Side-chain choices in a minibinder against an SRPBCC domain-containing protein

The target is an SRPBCC domain-containing protein from Bacteroidota.

Target sequence: MNKPMETATDYQKWVTINTGKQEVFDALTRGIDHWWGKVDQPAVEPGDIFKISFGEGSYWKFNIVDLVVPQTVTWECVESHQDHHIAGIDKEWLGSKLYWEIYENENGTEVRLLHQGLVPSGVCYGVCANAWDFYIADSLKNYLEKGEGKPGEM

Starting minibinder: SLNQSPGERERKRKRMIRGLRIALKLLYKAQRENRPANEDEFRRIAHALRHVKLYFPPFDAYFAGKPGRLSKQDIAELIYFDERLLSALEAQ

This is the structural model for those sequences.
């Protein structure tokens, strides 16, 4: 029996994309740099770590803690460095788990994110949630449907 | 990241503070008037925050994919975060 992986306040987002499950799974492992940000290396197995960078000095590192091809990928933020150096804000994602789930439905492939730890009481919640709305519902979707991702500046 | 000199970090901090103050002034005006930011305000806020977004990428999402407007919700979100970021930067 699975324990609840979310609270009512954890950020969630889903979109349906006109593509296959494997293409979505690939975008969430080896293709992250096409829709989100600059990545140092693909992360395709449990225990792999990727570093995603923005601008000249801000980055997160994520460990792939679990995956089931082509249905689920779980990232855990194991390092956060934001070059503004504002205590509290720069580490807000540290320890968060990002649960990706991929479902086929009658309209295409639904991808869902649960960002455990991104909650309204966090300082960045509004800004970070808006960013996820854009990267998932616009950038990732356009990448997978048209090859026209909109990753952050690199 | 590159370890920048103390002088470079201070110049970056000052640019961020200046940009946040300009952006907040415009955001407060739209908030007081209980309306979205118009296209001119959108462009001016985006420009004012250009240095902040280099160091806090989630700001890109407000400006990269939108039709040149900030909704009332966007304004509330940006004010909340920008005030706290400005306060933290000024305390350094």
């Amino acid at each position: 029996m699975n324990k609840p992986m979310e609270t009512a306040t954890d950020y969630q987002k889903w979109v349906t994309i006109n593509t296959g499950k494997q293409e979505v799974f690939d975008a969430l492992t080896r293709g992250i740099d096409h829709w989100w940000g600059k990545v140092d290396q693909p992360a395709v197995e449990p225990g792999d770590i990727f570093k995603i960078s923005f601008g000249e000095g801000s980055y997160w590192k994520f460990n792939i803690v679990d995956l089931v091809v082509p249905q689920t990928v779980t990232w855990e933020c194991v390092e956060s460095h934001q070059d503004h150096h504002i205590a509290g804000i720069d580490k807000e994602w540290l320890g968060s788990k990002l649960y990706w789930e991929i479902y086929e439905n009658e309209n295409g492939t639904e991808v869902r994110l649960l960002h455990q730890g991104l909650v309204p009481s966090g300082v960045c919640y509004g800004v970070c949630a808006n960013a996820w709305d854009f990267y998932i519902a616009d950038s990732l979707k356009n990448y997978l449907e048209k090859g026209e991702g909109k990753p952050g500046e690199m | 990241s590159l370890n920048q000199s103390p002088g470079e970090r201070e110049r970056k901090r000052k640019r961020m503070i200046r940009g946040l103050r300009i952006a907040l002034k415009l955001l407060y005006k739209a908030q007081r008037e209980n309306r979205p930011a118009n296209e001119d305000e959108f462009r001016r806020i985006a420009h004012a925050l250009r240095h902040v977004k280099l160091y806090f990428p989630p700001f890109d999402a407000y400006f990269a994919g939108k039709p040149g407007r900030l909704s009332k919700q966007d304004i509330a979100e940006l004010i909340y975060f920008d005030e706290r970021l400005l306060s933290a930067l000024e305390a350094q």

Every structure and every effect on binding described here is a computational prediction rather than a measurement.

Round 1. The starting design serves as the first template, the design to beat, and receives Phe56→Gln, Lys66→Ile and Asp74→Glu. Predicted affinity is far lower. Binder Phe56 sits in a loop against target His84 and Val127, whereas Lys66 and Asp74 only graze target Asn130. Trading a contacting ring for a polar amide is the likeliest cause, but the substitutions are not separated, and the variant has no reliable pose to inspect.

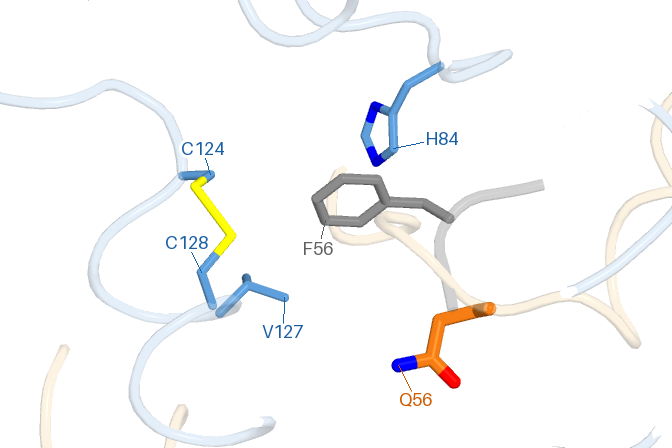
Phe56→Gln near target His84, Cys124, Val127 and Cys128, with the old side chain in gray, the new one in orange and target residues in blue. In every panel, a dashed line is a polar contact in that particular model; a bond that most other predictions lack is treated as absent in the text.

Round 2. With Ala61→Lys alone, the design is predicted to bind far worse. In the template, this methyl group on binder helix 3 rests against target Ala131 and Phe134. The variant cannot be placed with confidence, but a long, charged side chain probably does not fit this close, nonpolar contact.

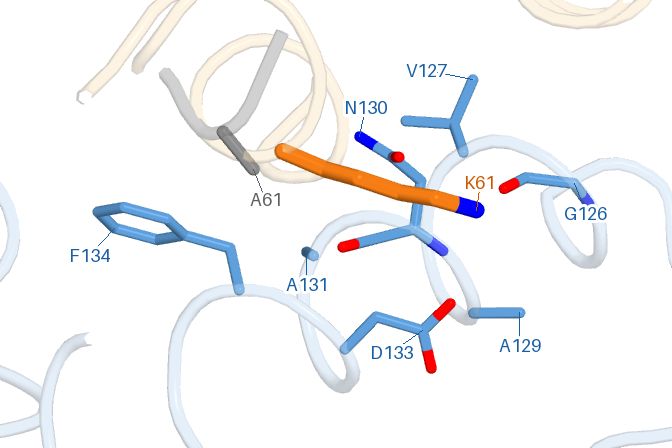
Ala61→Lys laid onto the template's pose, near target Asn130, Ala131 and Phe134.

Round 3. Ala61→Val, Phe81→Asp and Leu85→Ile together give much lower predicted affinity. On binder helix 4, Phe81 meets target Ile89, Val123, Cys124 and Val127, and Leu85 meets target Ile86. A carboxylate should be costly against such a hydrophobic patch, although the two branched replacements may share the blame. No dependable pose emerges to settle this.

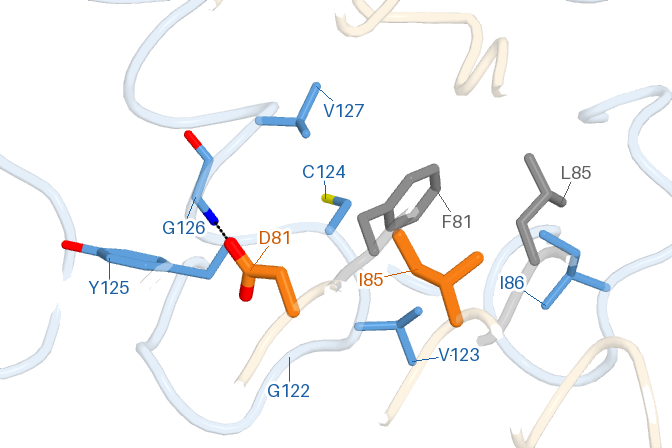
Phe81→Asp and Leu85→Ile with target Ile86, Val123, Cys124 and Val127.

Round 4. The variant carrying Arg9→Tyr, Pro58→Ile and Phe81→Gln is predicted to bind far worse. Binder Arg9, on helix 1, has no lasting target contact, while Pro58, on helix 3, lies against target Val127 and Cys128. The new contacts are uncertain. Another polar residue at position 81 is a plausible cause, as is losing the compact proline.

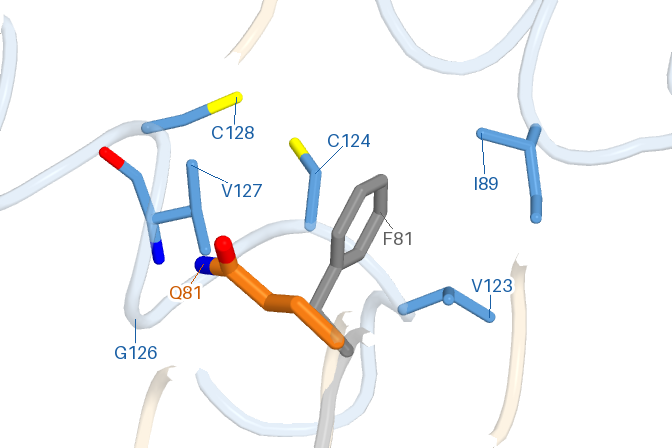
Phe81→Gln laid onto the template's pose, near target Ile89, Val123, Cys124 and Val127.

Round 5. Pro57→Phe, Glu77→Gln and Tyr80→Met lower the predicted affinity. Binder Pro57 lies against target Phe54 and Ser58, but its replacement only brushes Val127. On helix 4, positions 77 and 80 let go of target Gly126 and Val123. The binder shifts, and although its Phe56 reaches target Trp60, its Tyr55 loses a backbone hydrogen bond to target Ser58. The damage appears spread across the interface.

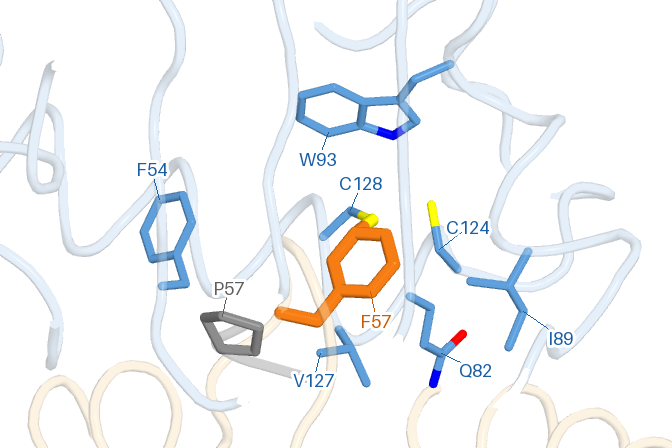
Pro57→Phe with target Phe54, Val127 and Cys128 among the residues drawn.

Round 6. Tyr62→Ile is predicted to bind worse. The tyrosine, on helix 3, hydrogen-bonds to the backbone of target Gly126 and leans on Val127 and Asn130. Isoleucine has neither its reach nor its hydroxyl, which may explain the loss, though the variant's placement is unresolved.

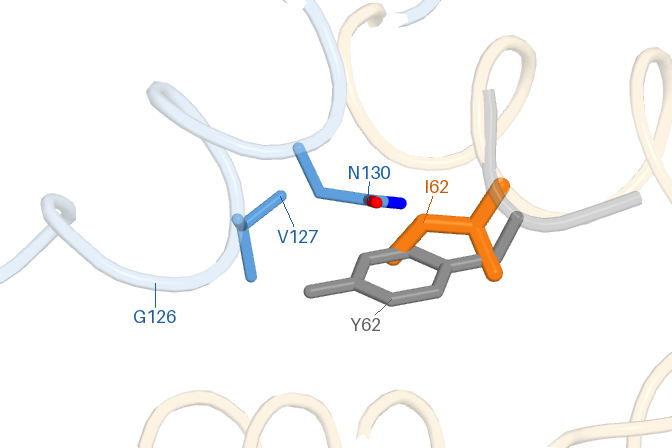
Tyr62→Ile with target Gly126, Val127 and Asn130.

Round 7. For Ala61→Asn, predicted affinity is lower. The penalty is milder than with lysine, but again no trustworthy pose results. Since even a modest, neutral amide is disfavored, the space beside target Ala131 and Phe134 seems to suit something small and nonpolar.

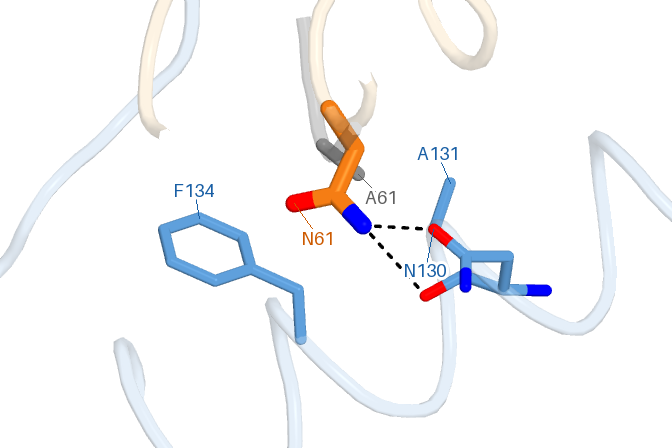
Ala61→Asn with target Asn130, Ala131 and Phe134.

Round 8. Combining Pro58→Ile, Ala61→Met and Glu77→Met yields a design predicted to bind far worse. All three original residues touch the target helix that includes Gly126 to Phe134, and the variant finds no convincing position. Methionine is nonpolar, so crowding at position 61 is a reasonable suspicion, but the other substitutions could equally contribute.

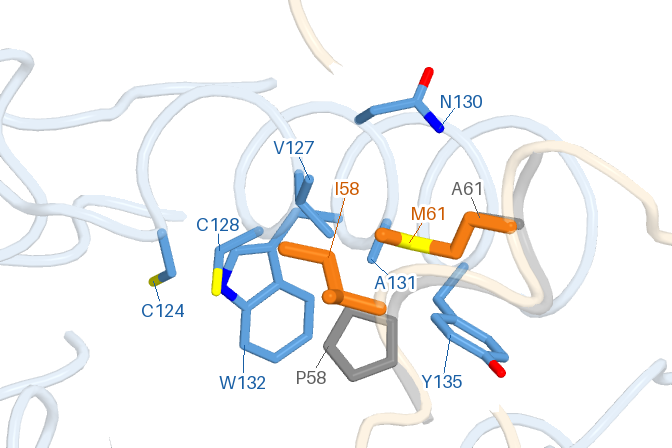
Ala61→Met and Pro58→Ile laid onto the template's pose, near target Val127, Cys128, Ala131 and Tyr135.

Round 9. With Arg84→Tyr, predicted affinity is far higher. The arginine on helix 4 touches target Val123; tyrosine keeps that contact and adds Ile89. An aromatic ring probably covers these aliphatic side chains better than a flexible, charged residue does. This variant becomes the template.

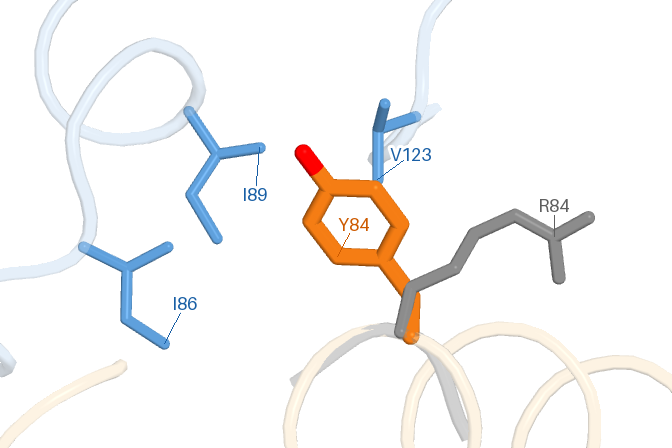
Arg84→Tyr with target Ile86, Ile89 and Val123.

Round 10. After Phe56→Thr, Phe59→Leu and Ala64→Arg, the design is predicted to bind better. On helix 3, Arg64 keeps alanine's contact with target Phe134, extends along Lys150, and hydrogen-bonds to the backbone of Lys150 and Pro151. Binder Leu59 still meets target Val127, while Thr56 leaves target His84 and Val127 for Phe54. The pose shifts, giving binder Lys12 a salt bridge to target Glu56 but breaking the bond from binder Tyr55 to target Ser58. Arginine's hydrogen bonds are an attractive explanation, though its effect is not isolated. All three substitutions enter the template.

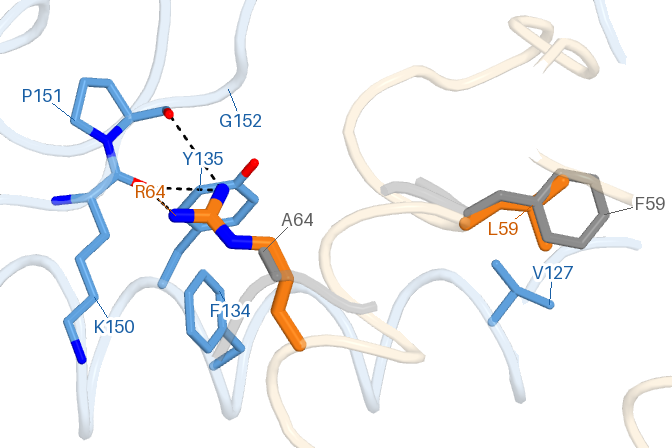
Ala64→Arg and Phe59→Leu with target Val127, Phe134, Lys150 and Pro151.

Round 11. Lys12→His, Tyr55→Leu and Gln92→Thr leave predicted affinity about the same. Position 12 gives up salt bridges to target Glu56 and Asp83, and position 92 a hydrogen bond to the backbone of target His84. On helix 2, Tyr55 nestles against target Trp60, Gln82, Ile89 and Cys124, whereas leucine only skims the surface. The contacts do not explain why these losses cost so little. The template is retained.

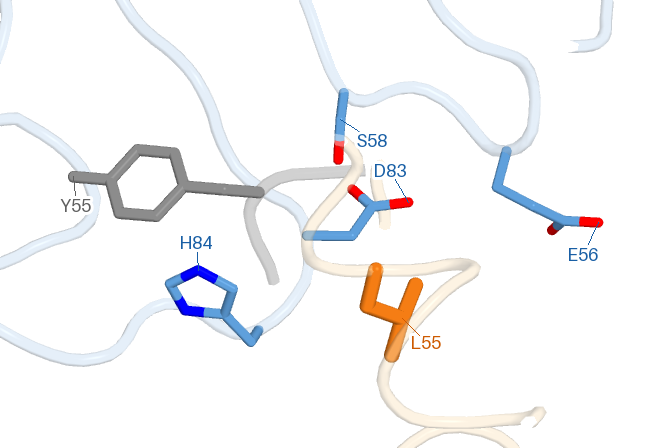
Tyr55→Leu near target Glu56, Ser58, Asp83 and His84, with the template laid onto the variant's pose.

Round 12. The single substitution Gln92→Trp makes predicted affinity much lower. This C-terminal glutamine bonds to the backbone of target His84, yet the threonine variant lost that bond without an overall penalty. The bulk of tryptophan is therefore the likelier problem, although there is no reliable pose to confirm it.

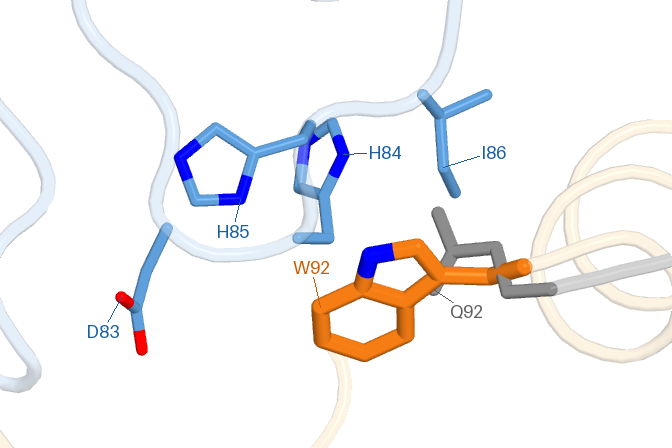
Gln92→Trp laid onto the template's pose, near target Asp83, His84, His85 and Ile86.

Round 13. A design with Leu59→Ile, Arg64→Met and Glu77→Asp is predicted to bind worse. Binder Ile59 still touches target Val127. Met64 stays against target Phe134 but cannot donate arginine's hydrogen bonds to Lys150 and Pro151, and the shorter Asp77 loses glutamate's bond to target Asn130. Either polar loss could matter, as could the packing lost by binder Leu54 and Pro57.

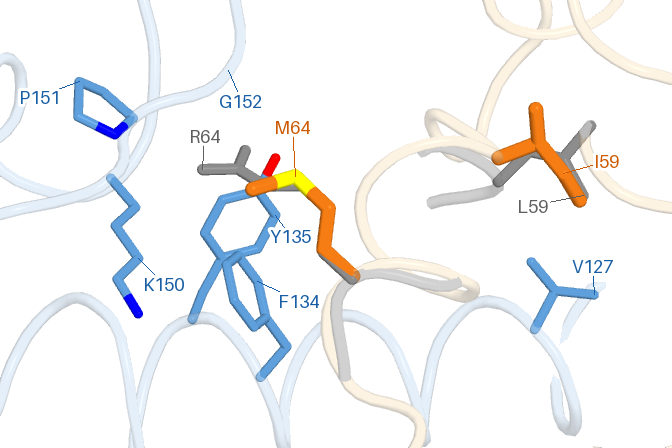
Arg64→Met and Leu59→Ile with target Val127, Phe134, Lys150 and Pro151.

Round 14. Thr56→Phe restores the starting residue, and predicted affinity is higher. Threonine touches target Phe54, whereas the ring spans His84, Ile89 and Val127, probably burying more nonpolar surface. As the pose shifts, binder Tyr55 regains its backbone bond to target Ser58, and binder Lys12 loses its salt bridge to target Glu56. This suggests that round 10 gained despite the threonine. Phe56 is carried into the template.

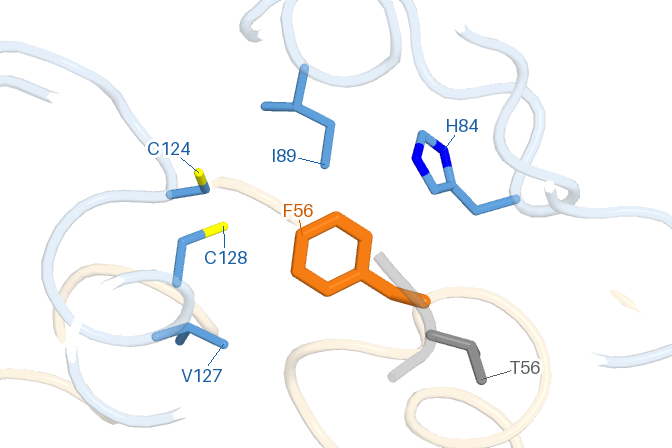
Thr56→Phe near target His84, Ile89 and Val127, with the preceding template laid onto the variant's pose.

Round 15. With Leu85→Phe, predicted affinity is essentially unchanged. Leucine touches target Ile86, and the ring adds His84 and Ile89. Meanwhile binder Phe56 loses target Val127, so gains and losses may cancel. The template keeps its leucine.

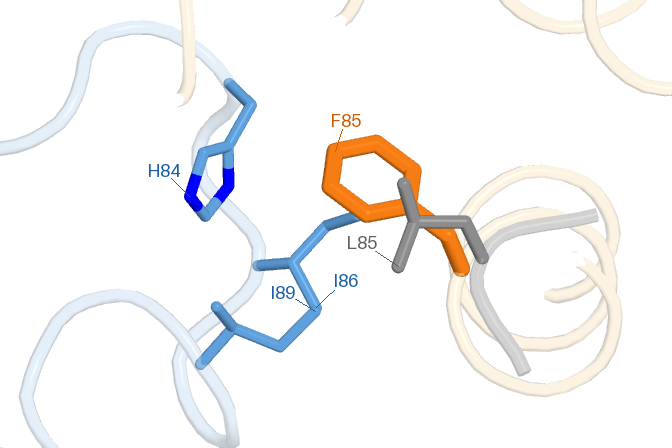
Leu85→Phe with target His84, Ile86 and Ile89.

The best design overall is the template from round 14. It differs from the start by Phe59→Leu, Ala64→Arg and Arg84→Tyr, and is predicted to bind far better.

Final sequence: SLNQSPGERERKRKRMIRGLRIALKLLYKAQRENRPANEDEFRRIAHALRHVKLYFPPLDAYFRGKPGRLSKQDIAELIYFDEYLLSALEAQ

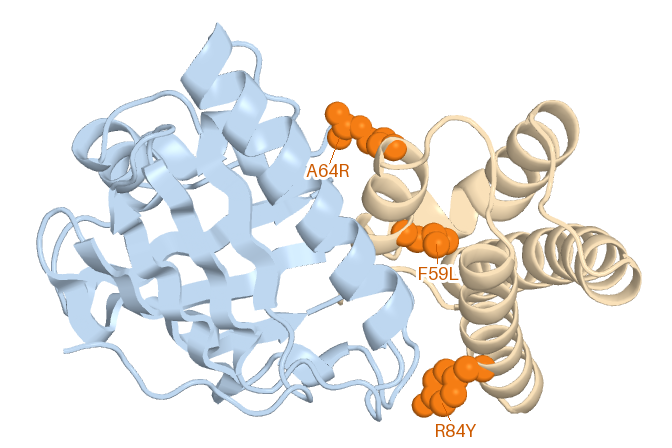
The whole final complex, with the target in pale blue, the binder in pale orange and side chains that differ from the start as orange spheres.

Against this target, the predictions favor hydrophobic coverage of Ile86, Ile89, Val123 and Val127. Aromatic residues at binder positions 56 and 84 have the clearest support, since each was tested alone. Phe81 appears to belong to the same cluster, and position 85 accepts leucine or phenylalanine. On binder helix 3, the predictions favor a small alanine at 61 and tyrosine at 62. Evidence from combined substitutions also supports keeping Pro57 and Pro58, along with side chains long enough to hydrogen-bond to the target: Arg64 to the backbone of Lys150 and Pro151, and Glu77 to Asn130. The predictions argue against enlarging position 61, placing tryptophan at 92 and, less directly, putting a polar residue at 81.